# Fitting a minibinder to a putative pterin-4-alpha-carbinolamine dehydratase

How do you cover a greasy patch of protein when charges sit right beside it? That is the problem on this bacterial target, a putative pterin-4-alpha-carbinolamine dehydratase. Our site spans a helix and a neighboring strand, mixing aromatic rings and methionine with acids and lysine.

Here is the target: MPETLNPQQFNDLDNWDVDEKGQKISRSFKFKDFKEAWAFMSKCADYAEKMDHHPEWSNVYNKVEVTLTTHDAGGLTQKDLHLAQAMNSFSG

And here is our starting binder, 85 residues long: MERERESERERERERERERMRRRIRMYMRMLRRMLRNLINELKNGNSDISIEDVMEMVKSIAKENPPLAKLIRDYFESLLKEFLS

Here is the predicted structure of the unmutated complex.
């Protein structure tokens, strides 16, 4: 049974917004150009594949919009937190 | 014992090939979605991105991924045909 996390467990996570129901987190990333945005997404995708947890995301040119949630749990789990932390790391 | 070791190595190589195929499918899915979104933005006239910007992006990605370069260019060519129709 997947364990959902409270929104407060995401308080130390920089630059992510928690939705009103505490079920999703989201962040917008902006890069110098589309080459940098693609490099970021490629790193994220490799990490997501290894942890078998994939983001909801879109990209237009130098911008990447990300939403994370665990559908099977109906909310946020440790996988969402770890993936968000990794994305922050890859963006810097 | 030798046959069992070879069978184990072949199973591991097959697992590695499967992981690579998944990674390639993931990359191509991301790329196709990105390019279609850019073409749609161009069609709608709502973007500061030009067709020249998109072409340069495609060239850069193909250059960085030589085994996939033909597949990438072929897909982009198909999108251009849709865009111009």
């Amino acid at each position: 049974m997947p364990e959902t996390l409270n929104p407060q467990q995401f308080n130390d996570l920089d630059n992510w917004d928690v939705d009103e129901k505490g079920q999703k987190i989201s962040r917008s990333f902006k890069f110098k150009d589309f080459k940098e945005a693609w490099a970021f997404m490629s790193k994220c995708a490799d990490y997501a594949e290894k942890m078998d947890h994939h983001p909801e995301w879109s990209n237009v040119y130098n911008k990447v919009e990300v939403t994370l949630t665990t559908h099977d749990a109906g909310g946020l789990t440790q996988k969402d937190l770890h993936l968000a932390q990794a994305m922050n790391s890859f963006s810097g | 014992m030798e046959r069992e070791r070879e069978s184990e190595r072949e199973r591991e190589r097959e697992r590695e090939r499967e992981r690579m195929r998944r990674r390639i499918r993931m990359y191509m899915r991301m790329l196709r979605r990105m390019l279609r979104n850019l073409i749609n933005e161009l069609k709608n006239g709502n973007s500061d991105i030009s067709i020249e910007d998109v072409m340069e992006m495609v060239k850069s990605i193909a250059k960085e991924n030589p085994p996939l370069a033909k597949l990438i260019r072929d897909y982009f060519e198909s999108l251009l045909k849709e865009f111009l129709s």

Every structure and binding effect we discuss is computed, not measured. Each trial edits the best binder so far, which we call the template.

## Trial 1

We change the binder's Ile49 to Tyr and Ile61 to Glu. The first, in a loop, rests on the target's Tyr61; the second, in helix 2, on its Trp38.

With these edits, the binder likely ranks above the starting design, and it becomes our template. Tyr49 reaches the target's Phe34 as well as its Tyr61, while Glu61 packs against and hydrogen-bonds to its Trp38. Either edit could be responsible.

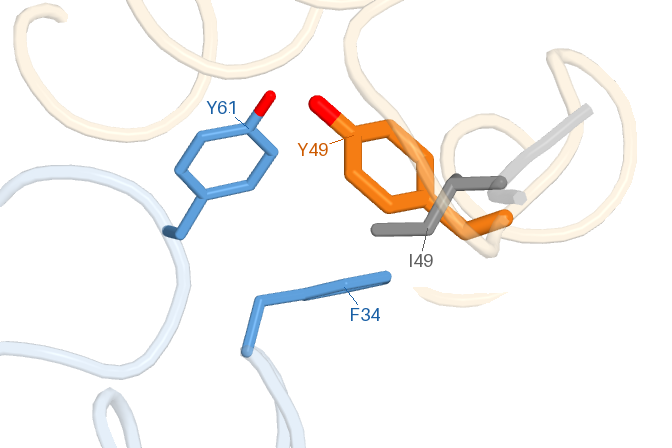
Ile49 to Tyr by the target's Phe34 and Tyr61, old binder overlaid on the new pose, with the old side chain gray, the new one orange and target residues blue. In every panel, a dashed line is a polar contact in that particular model; only those that persist from model to model count as bonds in the text.

## Trial 2

Next is Met57 to Asn, in helix 2, where the methionine lies against the target's Phe34 and Trp38.

Introducing this edit sharply lowers predicted affinity. No reliable pose emerges. In this template, a short polar amide may be a poor cover for those two rings.

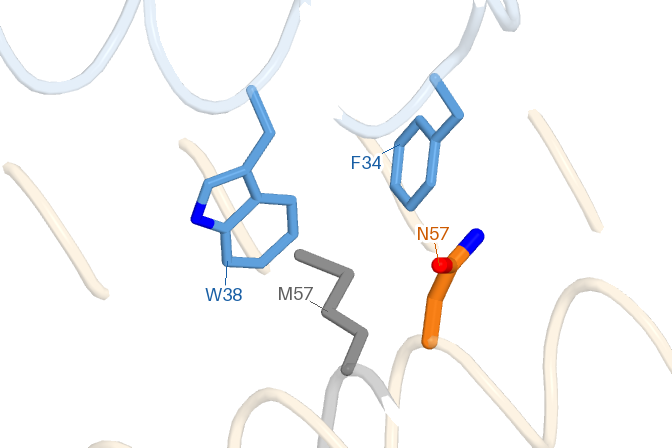
Met57 to Asn, with the target's Phe34 and Trp38.

## Trial 3

Now take Arg23 to Glu. This helix 1 arginine leans on the target's Glu49.

The variant is predicted to fall far short of the template. Its placement is uncertain, but we have put an acid near the target's Asp46 and Glu49, so repulsion is plausible.

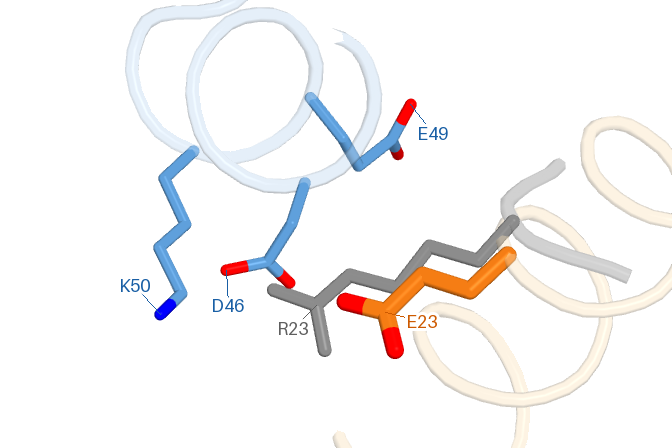
Arg23 to Glu, with the target's Asp46, Glu49 and Lys50.

## Trial 4

Further along helix 1, we try Leu31 to Tyr. The leucine touches the target's Trp38.

If the binder takes on this edit, its engagement will likely be badly impaired. We get no dependable pose; perhaps the larger, rigid ring has no room beside the tryptophan.

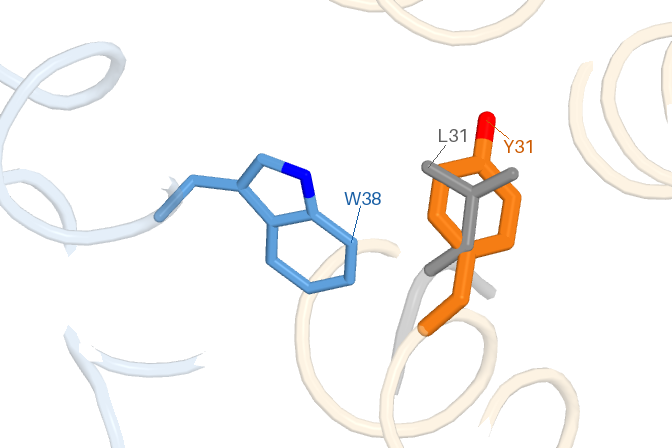
Leu31 to Tyr, with the target's Trp38.

## Trial 5

Consider Met30 to Ile. From helix 1, this methionine reaches the target's Trp38, Met41, Ala45 and Trp57.

With isoleucine, the binder likely ranks far below the template. It loses the target's Ala45 and keeps the rest. A shorter, branched side chain may fill this space less well in the present setting.

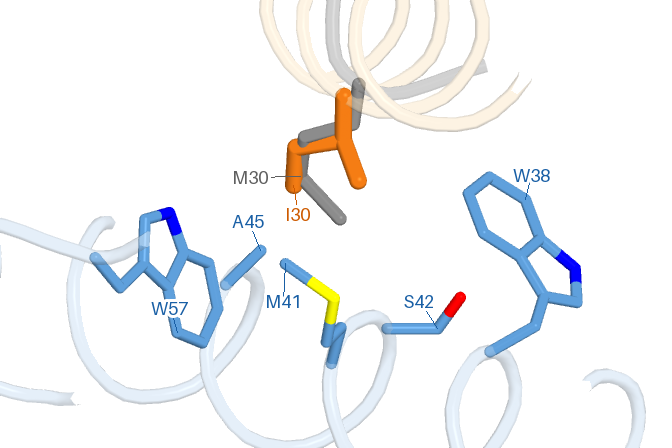
Met30 to Ile, with the target's Trp38, Met41, Ala45 and Trp57.

## Trial 6

We combine Met30 to Phe, Arg33 to Asn and Glu61 to Asn. Met30 has the contacts we just saw, Arg33 grazes the target's Trp57, and Glu61 hydrogen-bonds to its Trp38.

Introducing the set greatly lowers predicted affinity. There is no trustworthy pose. Crowding by phenylalanine is conceivable, but we cannot separate the edits.

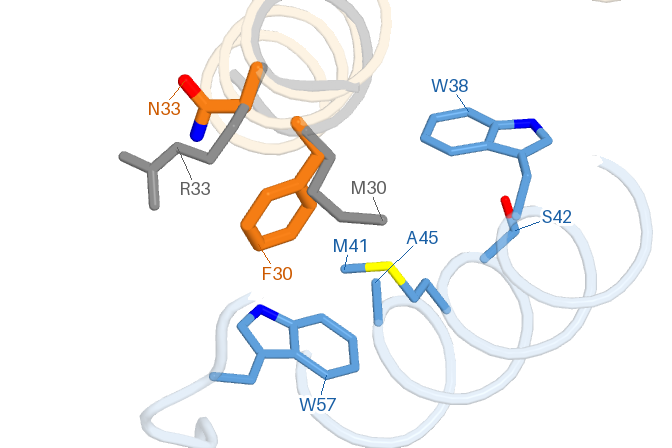
Met30 to Phe and Arg33 to Asn, overlaid on the template's pose, with the target's Trp38, Met41 and Trp57.

## Trial 7

Our next edit is Asp53 to Glu, in helix 2, where the aspartate touches the target's Phe34.

This variant is predicted to outperform the template, and we carry it forward. Glu53 keeps that contact, and the binder's Met34 now meets the same ring. The extra methylene may let the pair pack while holding the charge farther away.

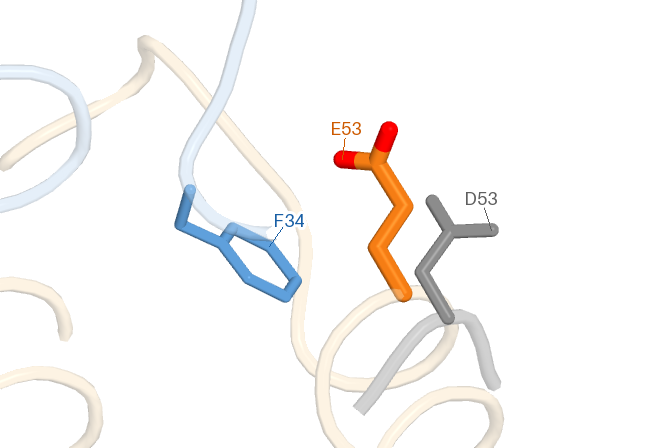
Asp53 to Glu, with the target's Phe34.

## Trial 8

Here we pair Met30 to Arg with Glu61 to Asp. Met30 packs against the target's Trp38, Met41 and Ala45, and Glu61 hydrogen-bonds to that same tryptophan.

If the binder takes on both, engagement will likely be severely weakened. No convincing pose appears. Burying arginine's charge could be costly, and aspartate may be too short for the hydrogen bond.

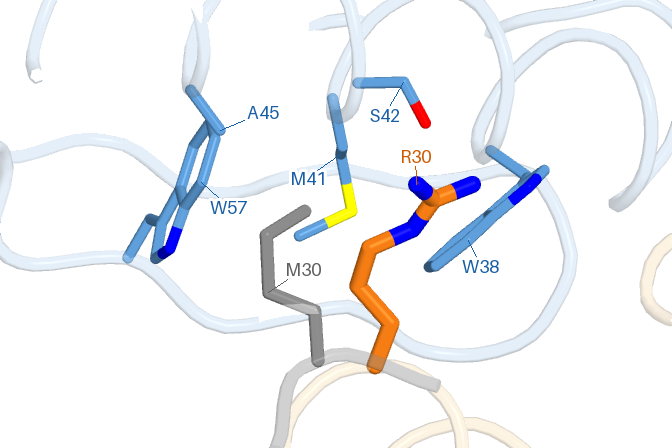
Met30 to Arg, overlaid on the template's pose, with the target's Trp38, Met41 and Ala45.

## Trial 9

Now comes Glu61 to Ile, which restores the starting residue in place of the acid bonded to the target's Trp38.

With this edit, the binder likely ranks far above the template, and replaces it. Ile61 packs on the target's Phe34 and Trp38. The binder's Tyr27 gains the target's Ser42 and a hydrogen bond to its Asp46, although binder residues 49, 53 and 57 each lose an aromatic contact. Nonpolar cover seems worth more here than glutamate's hydrogen bond, which suggests Tyr49 drove the gain in trial 1.

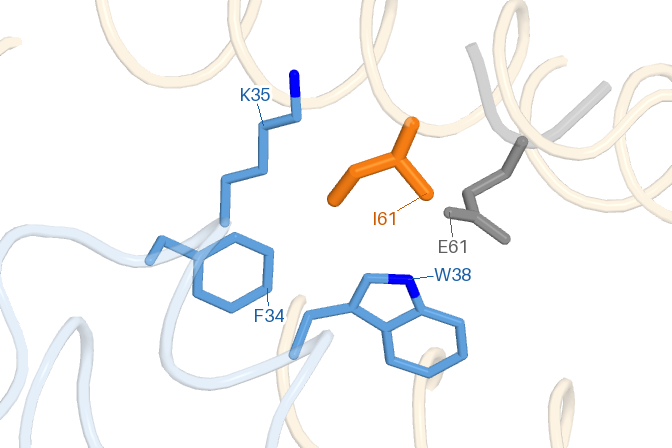
Glu61 to Ile, with the target's Phe34, Lys35 and Trp38.

## Trial 10

Over in helix 3, we try Glu77 to Asn. The glutamate has no consistent contact with the target.

Introducing it leaves predicted affinity about the same, and we keep our template. The asparagine makes no lasting contact either, which probably explains the indifference.

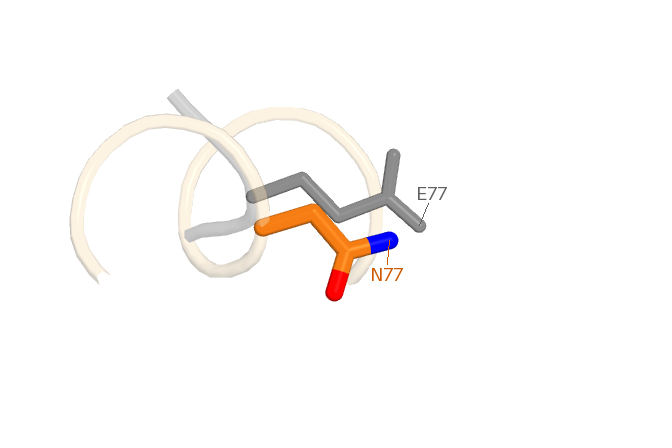
Glu77 to Asn, with no target residue near enough to draw.

## Trial 11

We try Leu38 to Met with Met57 to Leu. Leu38, in helix 1, touches the target's Phe34 and Tyr61; Met57 now rests on its Asp33.

The pair is predicted to underperform the template by a wide margin. Both edits stay hydrophobic, so shape may matter, but without a settled pose the cause is unclear.

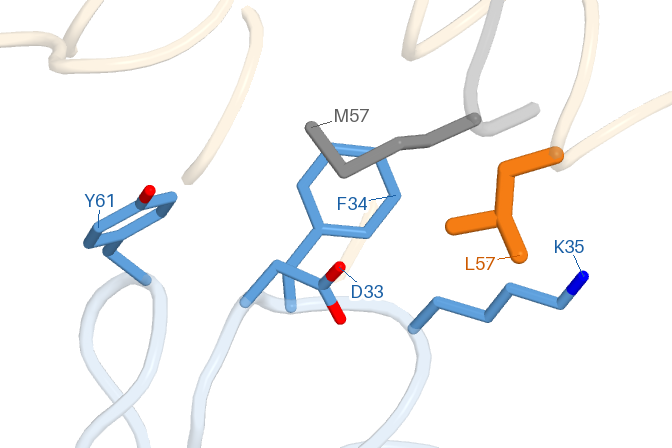
Met57 to Leu, with the target's Asp33, Phe34, Lys35 and Tyr61.

## Trial 12

This set is Arg22 to Lys, Tyr49 to Phe and Met57 to Leu. The old residues respectively form a salt bridge with the target's Glu49, touch its Tyr61 and touch its Asp33.

If the binder adopts them, engagement will likely suffer greatly. Lys22 and Phe49 keep their partners, while Leu57 shifts to the target's Phe34. The binder's Tyr27 loses the target's Ser42 and Asp46, so modest edits may together unseat helix 1.

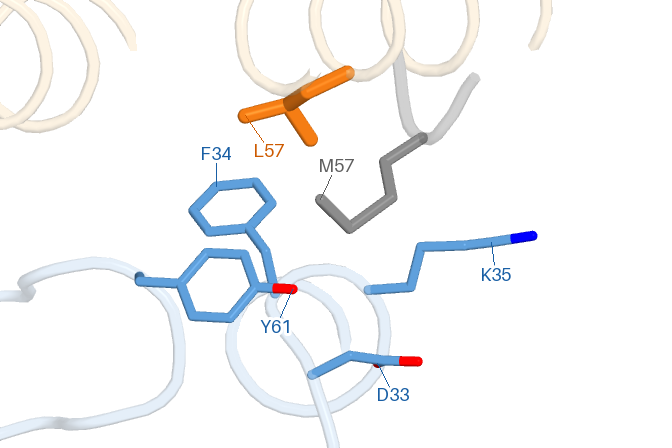
Met57 to Leu, shown by the target's Asp33, Phe34, Lys35 and Tyr61.

## Trial 13

Take Met30 to Phe and Met34 to Leu, a turn apart on helix 1. Met30 spans the target's Trp38, Met41, Ser42, Ala45 and Trp57; Met34 meets its Phe34, Trp38, Met41 and Asn59.

With both edits, the binder likely ranks far below the template. The pose is unresolved. Stiffer side chains may fit this surface poorly, though either edit could be at fault.

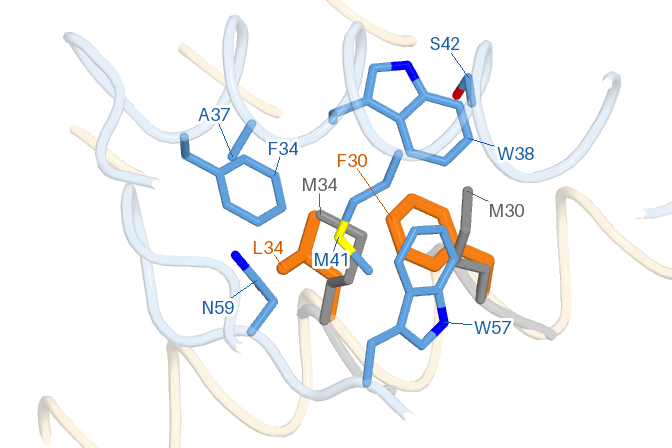
Met30 to Phe and Met34 to Leu, overlaid on the template's pose, with the target's Phe34, Trp38, Met41 and Trp57.

## Trial 14

Next are Met34 to Val and Glu64 to Lys. Met34 has the partners just named, and Glu64, in helix 2, forms a salt bridge with the target's Lys35.

Introducing these edits steeply lowers predicted affinity. Val34 keeps the same neighbors, but Lys64 finds no steady partner, and the binder's Tyr27 loses the target's Ser42 and Asp46. Charge reversal is a natural suspect, as is valine's smaller bulk.

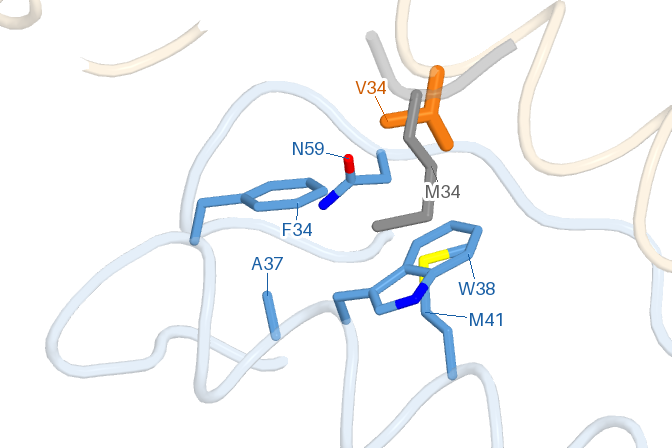
Met34 to Val, with the target's Phe34, Trp38, Met41 and Asn59.

## Trial 15

We make Tyr27 to Phe, Leu38 to Trp and Tyr49 to Arg. Tyr27 lies along the target's Trp38 and Ser42 and hydrogen-bonds to its Asp46. Leu38 and Tyr49 both touch the target's Tyr61, and Leu38 also its Phe34.

This combination is predicted to trail the template badly. It yields no credible pose. The missing hydroxyl, added bulk or new charge could each contribute.

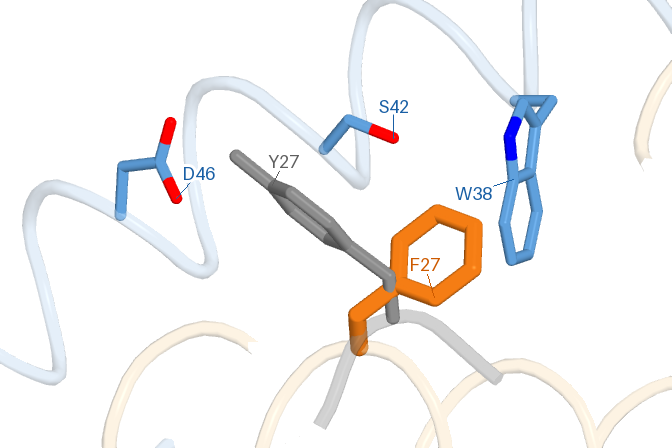
Tyr27 to Phe, with the target's Trp38, Ser42 and Asp46.

## Trial 16

Now we combine Met30 to Ile, Met57 to Asn and Asn65 to Tyr. Met30 covers its broad patch around the target's Met41, Met57 touches the target's Asp33, and Asn65, in a loop, only brushes its Trp38.

If the binder takes on all three, engagement will likely be enhanced, so this becomes our template. Ile30 retains only the target's Trp38 and Met41. Tyr65 packs on that tryptophan as the binder's Leu68 leaves it, and Asn57 hydrogen-bonds to the target's backbone at Phe34 and Lys35.

Notice that two of these edits were predicted to hurt on their own, in an earlier template. Position 57 has since moved off the rings, perhaps giving an amide a useful role, and Tyr65 may offset lost packing. We can credit only the set.

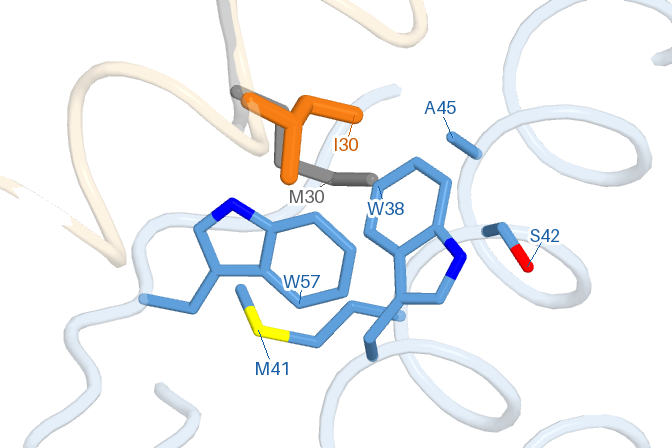
Met30 to Ile, shown by the target's Trp38, Met41, Ser42, Ala45 and Trp57.

## Trial 17

Consider Glu41 to Gly and Glu64 to Arg. Glu41, in helix 1, rests on the target's Val60, and Glu64 pairs with its Lys35.

With these edits, the binder likely ranks far below the template. We have no firm pose. Glycine may loosen the helix, and position 64 again sets a positive charge near a lysine.

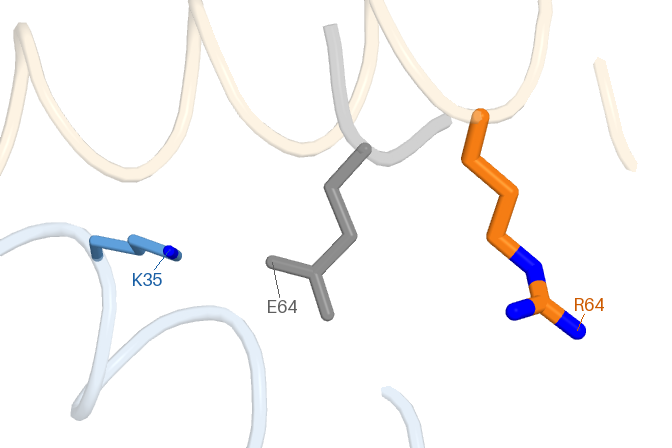
Glu64 to Arg, overlaid on the template's pose, with the target's Lys35.

## Trial 18

Here the edit is Leu38 to Ala, trimming a side chain that touches the target's Phe34.

Introducing it roughly preserves predicted affinity, and the template stays. Ala38 still reaches that ring. The binder's Val54 and Asn57 pick up the target's Tyr61, perhaps compensating for the smaller side chain.

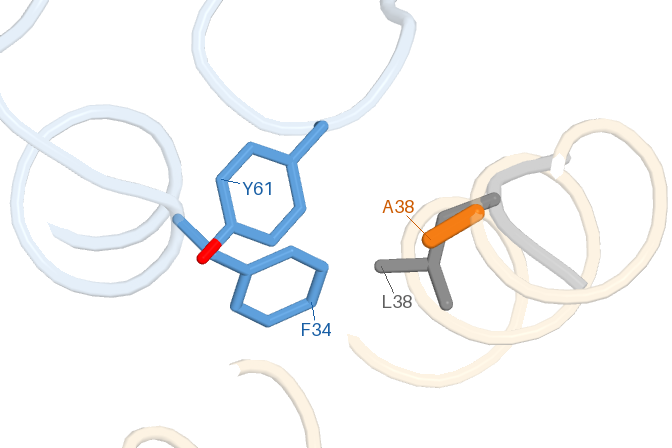
Leu38 to Ala, with the target's Phe34 and Tyr61.

## Trial 19

We try Leu31 to Ser. The leucine packs against the target's Phe34 and Trp38.

The variant is predicted to underperform the template. Ser31 hydrogen-bonds to the tryptophan, but the leucine's packing is gone, and the binder's Tyr27 loses the target's Asp46. Taken with trial 4, this suggests a space suited to a medium-sized nonpolar group.

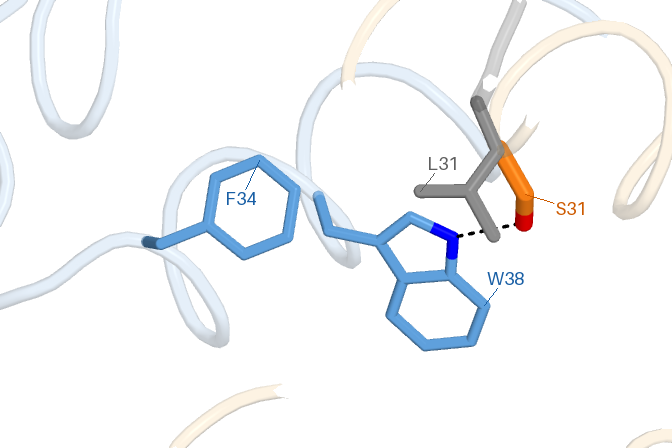
Leu31 to Ser, with the target's Phe34 and Trp38.

## What this target wants

Our best design comes from trial 16: MERERESERERERERERERMRRRIRMYMRILRRMLRNLINELKNGNSDYSIEEVMENVKSIAKEYPPLAKLIRDYFESLLKEFLS

It carries Ile30, Tyr49, Glu53, Asn57 and Tyr65, and is predicted to bind far better than the start, with a confidently modelled interface.

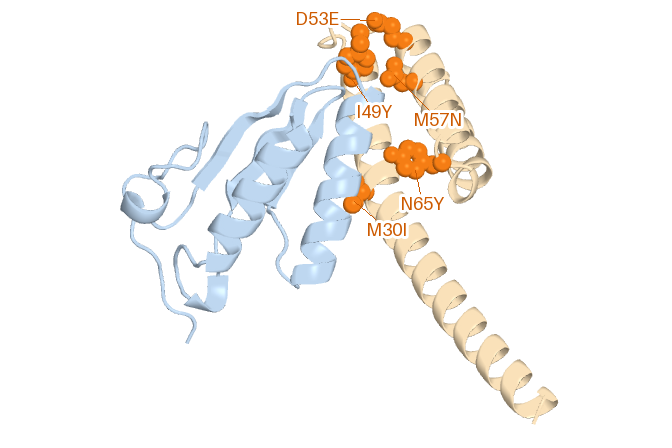
The final complex, target pale blue and binder pale orange, with side chains that differ from the start as orange spheres.

The predictions favor nonpolar cover for the target's Phe34, Trp38 and Met41, supplied by the binder's Ile30, Leu31, Met34 and Ile61. The binder's Tyr65 and Tyr49 add rings against the target's Trp38 and Tyr61, respectively.

Around that core, they favor matched polar partners: the binder's Arg23 and Tyr27 for the target's Asp46, Glu64 for its Lys35, and Asn57 for its backbone. Ile30 and Asn57 are supported only together with Tyr65, on the later template, while position 38 tolerates alanine.

They disfavor an acid at binder position 23 or 61, and tyrosine or serine at 31. Less certainly, since these came with other edits, they disfavor phenylalanine or arginine at 30, shorter side chains at 34, leucine at 57 and a positive charge at 64.